# Exploring a minibinder's interface with a YokE-like PH domain

The target was a YokE-like PH domain-containing protein from Virgisporangium: MTRGKKLFEGVSHILEDGETIQHVVDGAYEVDGRSARHGLVVATDRRLLLYALSIYGKHEVDSFSYGSIASFEQSRGLMGGSMSFATADTRATVKLIPPGSTFTRFCTWLHARIAPTPTPVQAQA

The starting design was a 65-residue helical minibinder: DELKEAFKEYGINLSEEEYKKVEKLIKKQAKENGFSEDQLDWVVRFIARVGDENMLKAFAEYIQQ

The two are predicted to dock like this:
């Protein structure tokens, strides 16, 4: 019940001065082949953070400036939302994201902030 | 269990048979979504703890069809 709140409080400790959180979703995330874990995907005004708290009270943080993200894909299904993104040296996948409007707004934010990726084409826009 | 409690918290009433069907569905879908066999119980617990009402309703609707 309070797992997300405990994780969220830990995120505030790693933000820079003046950095603001814009969107947050929960998910099961994998980075560079590490086993899936419950974490938060946090979009700030400056970067994307993948944050998890281990059972020993330590946290793991993966941080990506928006300019470093070379590709981004998202989907939604019975098992909730999924997103995948890559930088030059890291690949991350997040699954089981609650699929409501929060996920939609997160993805809209991220698309607006990252470099273009191959997506279904809206050529006549 | 945690899955039953999650459904009860949202007022979604399922029979014992239906709870078993939802758990089996979650595990089947987890395999199709790239989770390994040893992660399936964890996925069920994750969904019980993190899943929102819409997600749980979708599972209930799926198994009741």
């Amino acid at each position: 019940m309070t797992r997300g709140k405990k994780l969220f409080e830990g995120v505030s400790h790693i933000l820079e001065d003046g950095e603001t959180i814009q969107h947050v979703v929960d998910g099961a995330y994998e980075v560079d082949g590490r086993s899936a874990r419950h974490g938060l995907v946090v979009a700030t005004d400056r970067r994307l953070l993948l944050y998890a708290l281990s059972i020993y009270g330590k946290h793991e943080v993966d941080s990506f400036s928006y300019g470093s993200i070379a590709s981004f894909e998202q989907s939604r299904g019975l098992m909730g939302g999924s997103m995948s993104f890559a930088t030059a040296d890291t690949r991350a996948t997040v699954k089981l994201i609650p699929p409501g409007s929060t996920f939609t707004r997160f993805c809209t934010w991220l698309h607006a902030r990252i470099a273009p990726t191959p997506t279904p084409v809206q050529a006549q826009a | 269990d945690e899955l039953k409690e999650a459904f009860k918290e949202y007022g979604i009433n399922l029979s014992e048979e239906e709870y078993k069907k939802v758990e089996k569905l979650i595990k089947k879908q987890a395999k199709e979504n790239g989770f390994s066999e040893d992660q399936l119980d964890w996925v069920v617990r994750f969904i019980a703890r993190v899943g929102d009402e819409n997600m749980l309703k979708a599972f209930a609707e799926y198994i009741q069809q």

The site spanned target strand residues D26, G27, A28, R37, H38 and K95, loops carrying A36, L78, M79, L96, P98 and P99, and R3 on a helix. Binder helix 3 lay against the strands, while helices 2 and 4 met target L78 and M79.

All structures and binding outcomes here were computed rather than measured. Each trial mutated the incumbent, the best binder design so far.

## Trial 1: W42F+F46V

In helix 3, W42 touched target A28, A36, R37 and H38, and F46 touched G27, A28, H38 and L96. With the incumbent as the baseline, the pair lowered predicted affinity. F42 lost H38 and V46 lost G27 and A28, suggesting that shrinking both side chains left the strands too thinly covered.

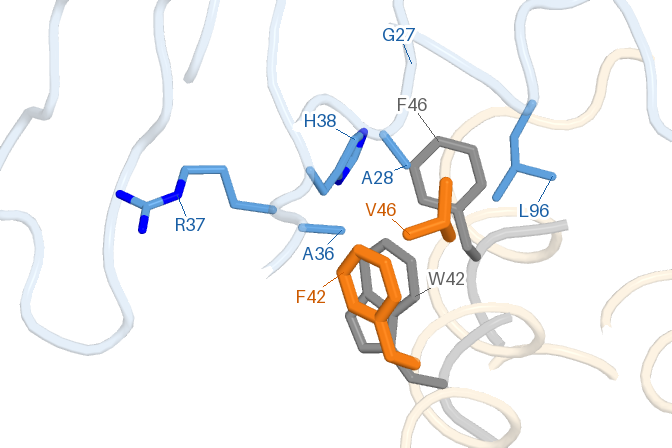
W42F+F46V is shown with old side chains in gray, new ones in orange, and target residues, including A28 and H38, in blue. Each close-up shows one of several predicted models, with close polar atoms joined by dashes; only those that persist from model to model count as bonds in the text.

## Trial 2: F35Y

The binder's loop residue F35 rested against target A28, K95 and L96. The mutant was predicted to be comparable to the incumbent, which stayed. Y35 kept only K95, so the other contacts were perhaps dispensable.

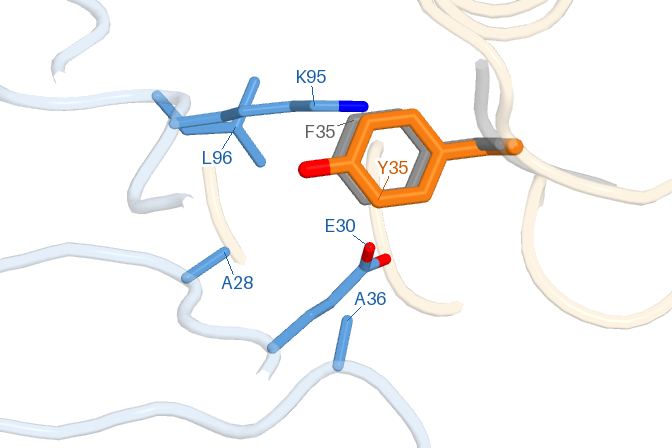
F35Y is shown with target A28, K95 and L96.

## Trial 3: V43Y+F46S

Both helix 3 residues touched target L96, and F46 also covered the strands. Modeling suggested much looser binding than the incumbent's. No reliable pose emerged. Tyrosine may have crowded L96, or polar serine may have suited that greasy surface poorly.

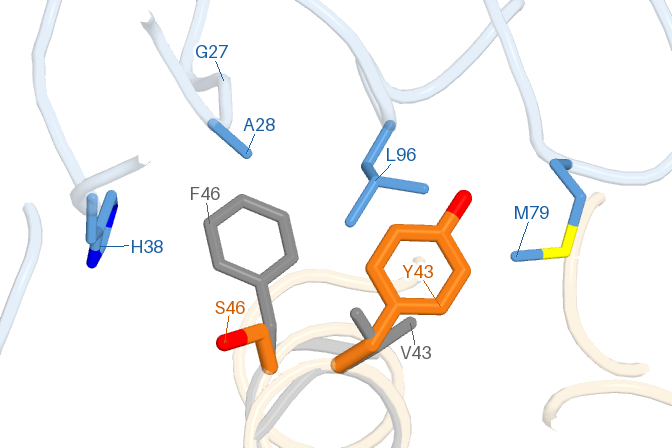
V43Y+F46S is laid onto the earlier pose beside target H38, M79 and L96.

## Trial 4: L25Y+W42Y

L25 in helix 2 met target L78, while W42 covered A28 and A36 through H38. Against the incumbent, the pair sharply lowered predicted affinity. The binder could not be placed with confidence, leaving the cause unresolved.

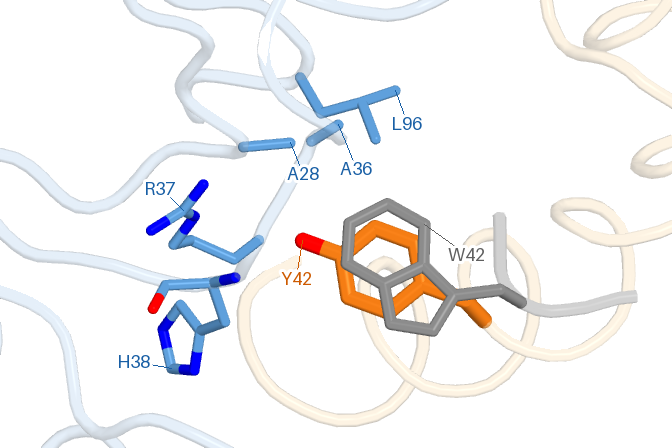
W42Y is shown with target A28, A36, R37 and H38.

## Trial 5: E9K+L25K+N33Y+F46V

E9 in helix 1 had no steady contact. L25 touched target L78, F46 covered the strands, and N33 in helix 2 touched M79 and made a backbone hydrogen bond to K95. The mutant was a far weaker predicted hit than the incumbent. Its pose was uncertain. Placing charged lysine beside hydrophobic L78 was one possible cost.

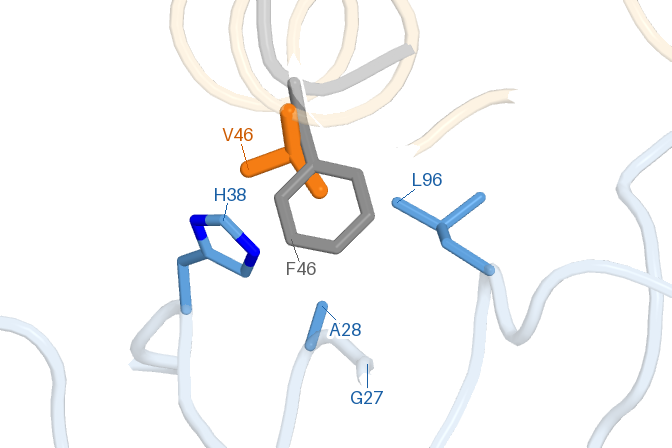
F46V is shown with target G27, A28, H38 and L96.

## Trial 6: E9V+L25I+N33R+V43I

E9 lacked a target partner, whereas L25 met target L78, N33 met M79 and K95, and V43 met L96. The modeled complex suggested much looser binding than the incumbent's. R33 and I43 kept their partners and V9 gained none, but I25 only grazed L78. Isoleucine branches nearer the backbone than leucine, which may have spoiled that fit.

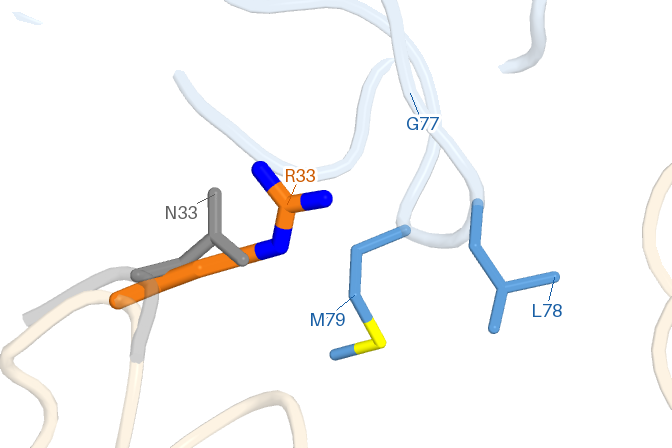
N33R is shown with target L78 and M79.

## Trial 7: F59V

F59 in helix 4 lay against target L78 and M79. Relative to the incumbent, this mutation alone greatly lowered predicted affinity. No dependable pose remained, probably because valine could not replace the ring's broad contact with these hydrophobic residues.

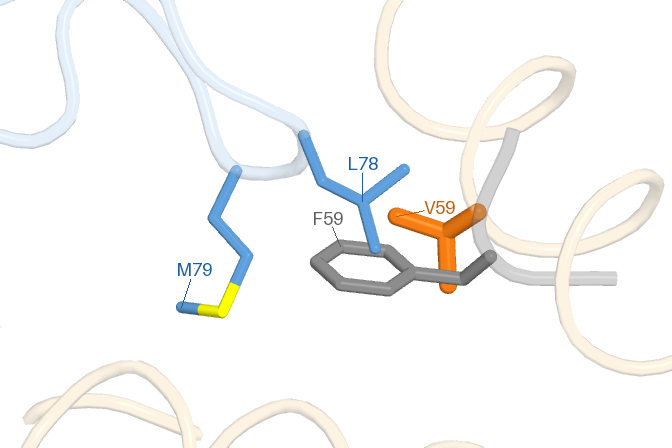
F59V is shown with target L78 and M79.

## Trial 8: I47V+R49E

In helix 3, I47 touched target M79, and R49 sat near the like charge of target R3. The mutant was a weaker predicted hit than the incumbent. E49 formed a salt bridge with R3, but V47 lost M79. The lost packing may have outweighed the favorable charge pairing.

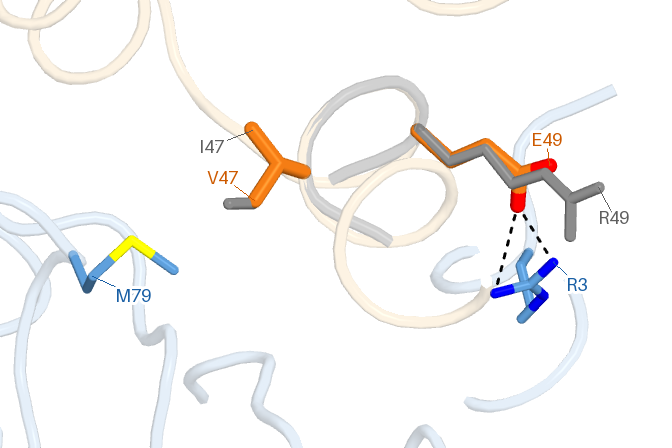
I47V+R49E is shown with target R3 and M79.

## Trial 9: F46L+F59Y

F46 covered the target's strands and L96, and F59 met L78 and M79. Modeling suggested that the pair greatly loosened binding versus the incumbent. The pose was unresolved. A hydroxyl at position 59 might have been costly to bury, though its effect was not isolated.

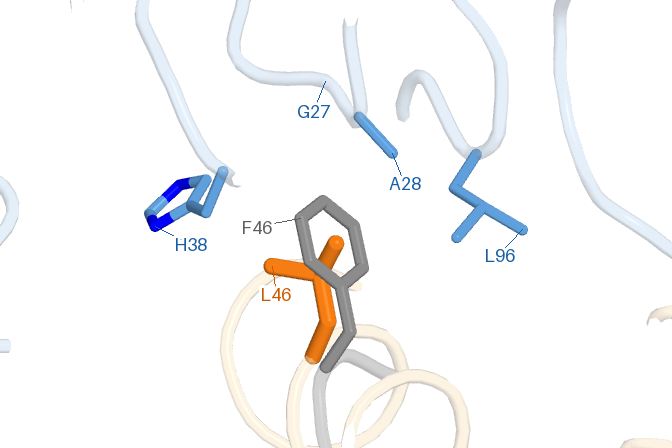
F46L is shown with target A28, H38 and L96.

## Trial 10: R49E+D52N

R49 faced target R3, and the binder's loop residue D52 touched target P98. With the incumbent as the baseline, the pair raised predicted affinity and was carried forward. N52 kept P98 and added a hydrogen bond to the backbone of P99, while E49 only brushed R3. Asparagine's amide can donate a hydrogen bond where aspartate cannot, so that bond, relief of charge repulsion, or both probably helped.

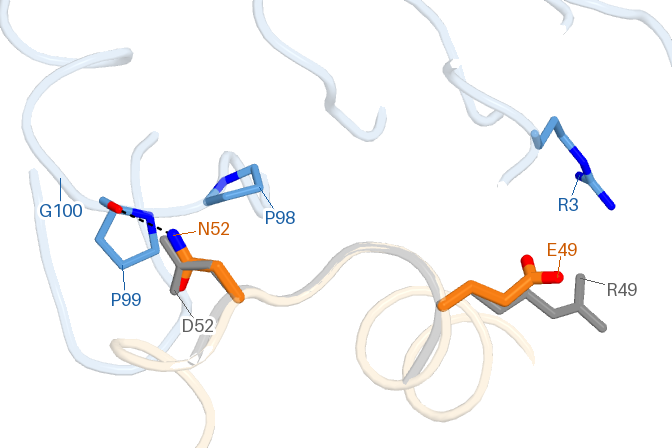
R49E+D52N is shown with target R3, P98 and P99.

## Trial 11: F46V+M55N

F46 lay on the target's strands, and M55 in helix 4 spanned target M79 and P99. The mutant was a far weaker predicted hit than the new incumbent. It had no trustworthy pose. Short, polar asparagine may have been unable to bridge the two loops.

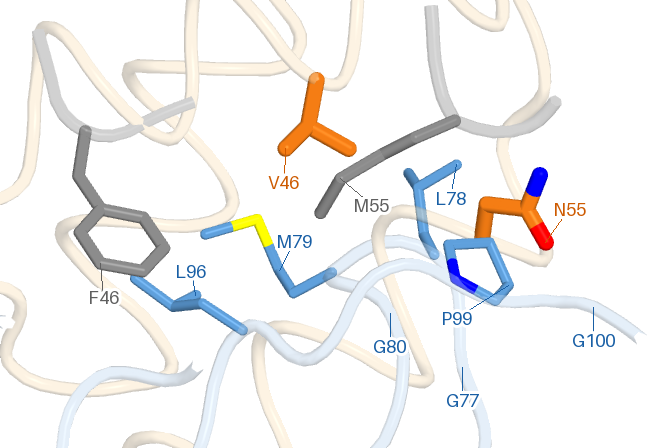
F46V+M55N is laid onto the earlier pose beside target M79, L96 and P99.

## Trial 12: I47Y+V50N+N52K+A58S

I47 touched target M79, V50 met D26 and P98, N52 engaged P98 and P99, and A58 in helix 4 grazed L78. The modeled complex suggested much looser binding than the incumbent's. Y47 kept M79, hydrogen-bonded to its backbone and reached L96, while S58 still grazed L78. However, N50 lost its packing, K52 lost the P99 bond, and binder V43 lost L96. These losses probably exceeded the gains.

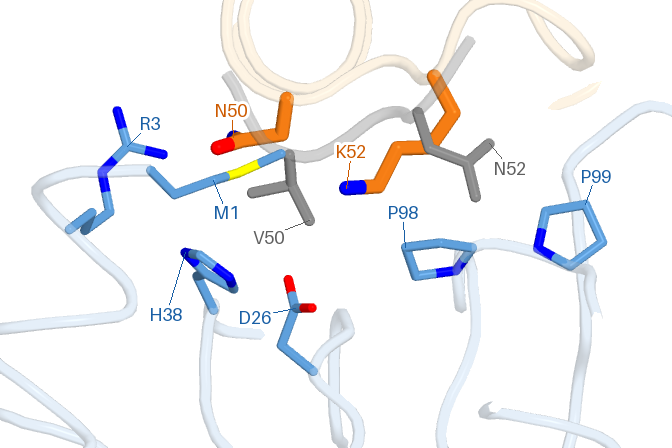
V50N+N52K is shown with target D26, P98 and P99.

## Trial 13: I47V+E49Q+M55N+A58L

I47 and M55 shared target M79, with M55 also on P99, while E49 and A58 lightly touched R3 and L78, respectively. Against the incumbent, the set sharply lowered predicted affinity. L58 settled onto L78, Q49 still brushed R3 and N55 kept P99, but neither V47 nor N55 held M79 firmly. Uncovering that methionine was a likely cost.

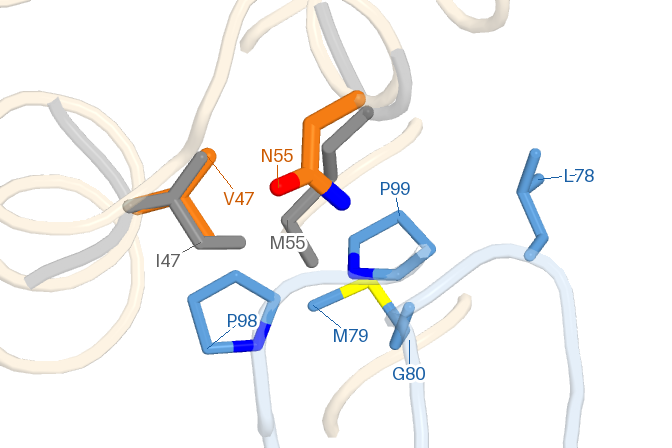
I47V+M55N is shown with target M79 and P99.

## Trial 14: V50I

V50 in helix 3 touched target D26 and P98. The mutant was a comparable predicted hit to the incumbent and was not kept. I50 also reached H38, so the extra carbon apparently fitted without adding much.

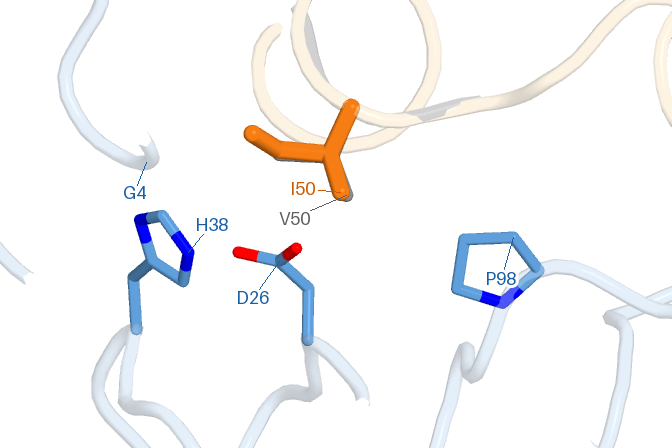
V50I is shown with target D26, H38 and P98.

## Trial 15: I26L+A30N+N33Y+N54F

In helix 2, I26 and A30 grazed target M79, and N33 hydrogen-bonded to K95. N54 in helix 4 brushed target P99 and G100. Modeling suggested far looser binding than the incumbent's. Without a reliable pose, contacts could not explain why.

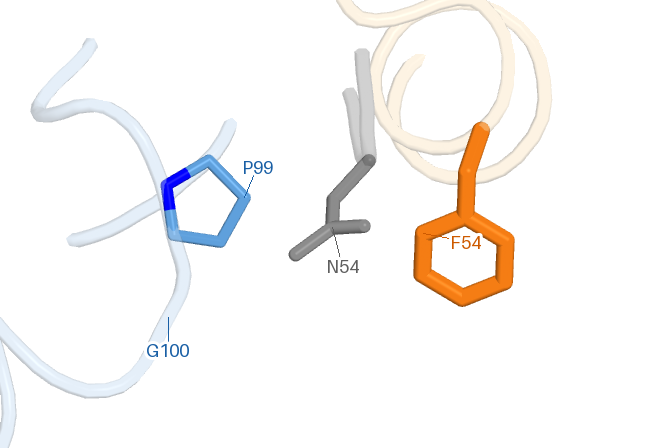
N54F is laid onto the earlier pose beside target P99 and G100.

## Trial 16: A30W+G34W

A30 lightly touched target M79, and the binder's loop residue G34 grazed target K95. Relative to the incumbent, the pair greatly lowered predicted affinity. The binder's placement became uncertain. Two tryptophans may have been too bulky, or the loop may have needed glycine's flexibility.

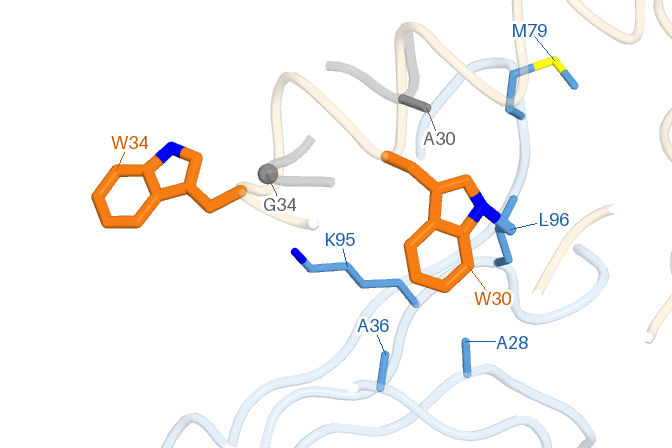
A30W+G34W is shown with target M79, K95 and L96.

## Trial 17: N54E

N54 made only glancing contact with target P99 and G100. The mutant was a stronger predicted hit and became the incumbent. E54 rested against P99, suggesting that the longer side chain reached the proline ring better. Glutamate also generally favors helices more than asparagine does.

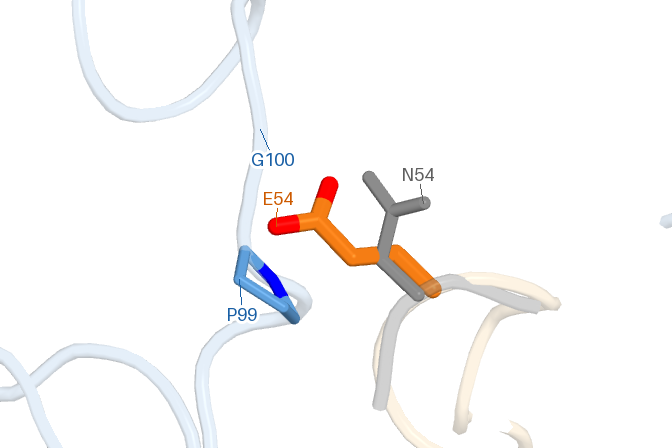
N54E is shown with target P99 and G100.

## Trial 18: A6W+N33W

A6 in helix 1 had no steady contact, and N33 made its backbone hydrogen bond to target K95. The modeled complex suggested much looser binding than the incumbent's. W6 found no partner, while W33 kept the bond and lay against target M79, S82, K95 and L96. The added contacts did not explain the loss.

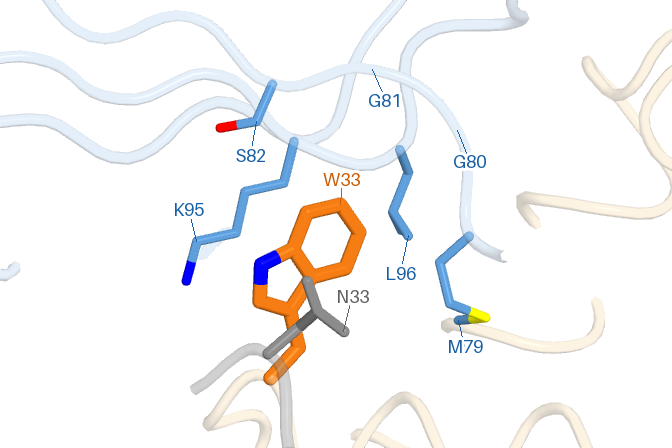
N33W is shown with target M79, S82, K95 and L96.

## Trial 19: N33L+F46V+V50I+Q64R

N33 bonded to target K95, F46 covered G27, A28, H38 and L96, and V50 now touched D26, H38 and P98. Q64 in helix 4 had no steady contact. With the incumbent as the baseline, the set raised predicted affinity and was kept.

L33 retained the backbone bond and added M79, V46 held only H38 and L96, I50 kept its partners, and R64 had none. Binder I26 also settled onto target M79, and binder E49 onto target H38. Fuller burial of M79 may have helped, but no mutation could be credited alone. F46V had appeared in three losing sets, a reminder that a group's outcome need not apply to each member.

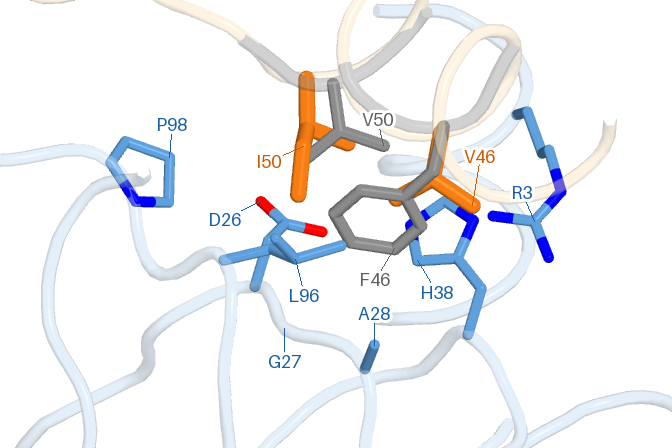
F46V+V50I is shown with target D26, H38, L96 and P98.

## The resulting design

The best design carried N33L+F46V+R49E+V50I+D52N+N54E+Q64R and was predicted to bind far better than the start, with a confidently modeled interface: DELKEAFKEYGINLSEEEYKKVEKLIKKQAKELGFSEDQLDWVVRVIAEIGNEEMLKAFAEYIRQ

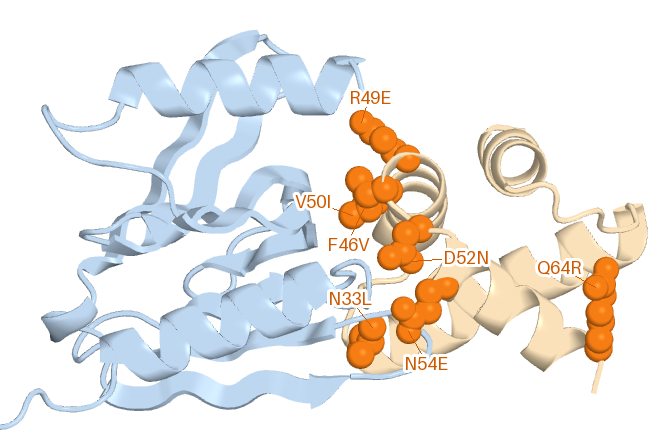
The final complex is shown with the target in pale blue, the binder in pale orange and the changed side chains as orange spheres.

## What this target wants from a binder

The predictions favored hydrophobic enclosure of target L78 and M79 by binder L25, I26, L33, I47, M55, F59 and Y62, with Q29 alongside. The evidence was clearest for phenylalanine at 59.

Across the target's strands and L96, the best model kept a large aromatic at binder position 42 and compact hydrophobic residues at 43, 46 and 50. Position 35 accepted phenylalanine or tyrosine, and 50 accepted valine or isoleucine. Among polar residues, the predictions favored glutamate at 49 near target R3 together with asparagine at 52 bonding to the target P99 backbone, plus glutamate at 54 against that proline.

They disfavored shrinking binder F59, along with combinations that replaced L25 or W42, shortened I47 or M55, or put bulky aromatics at 30, 33 or 34.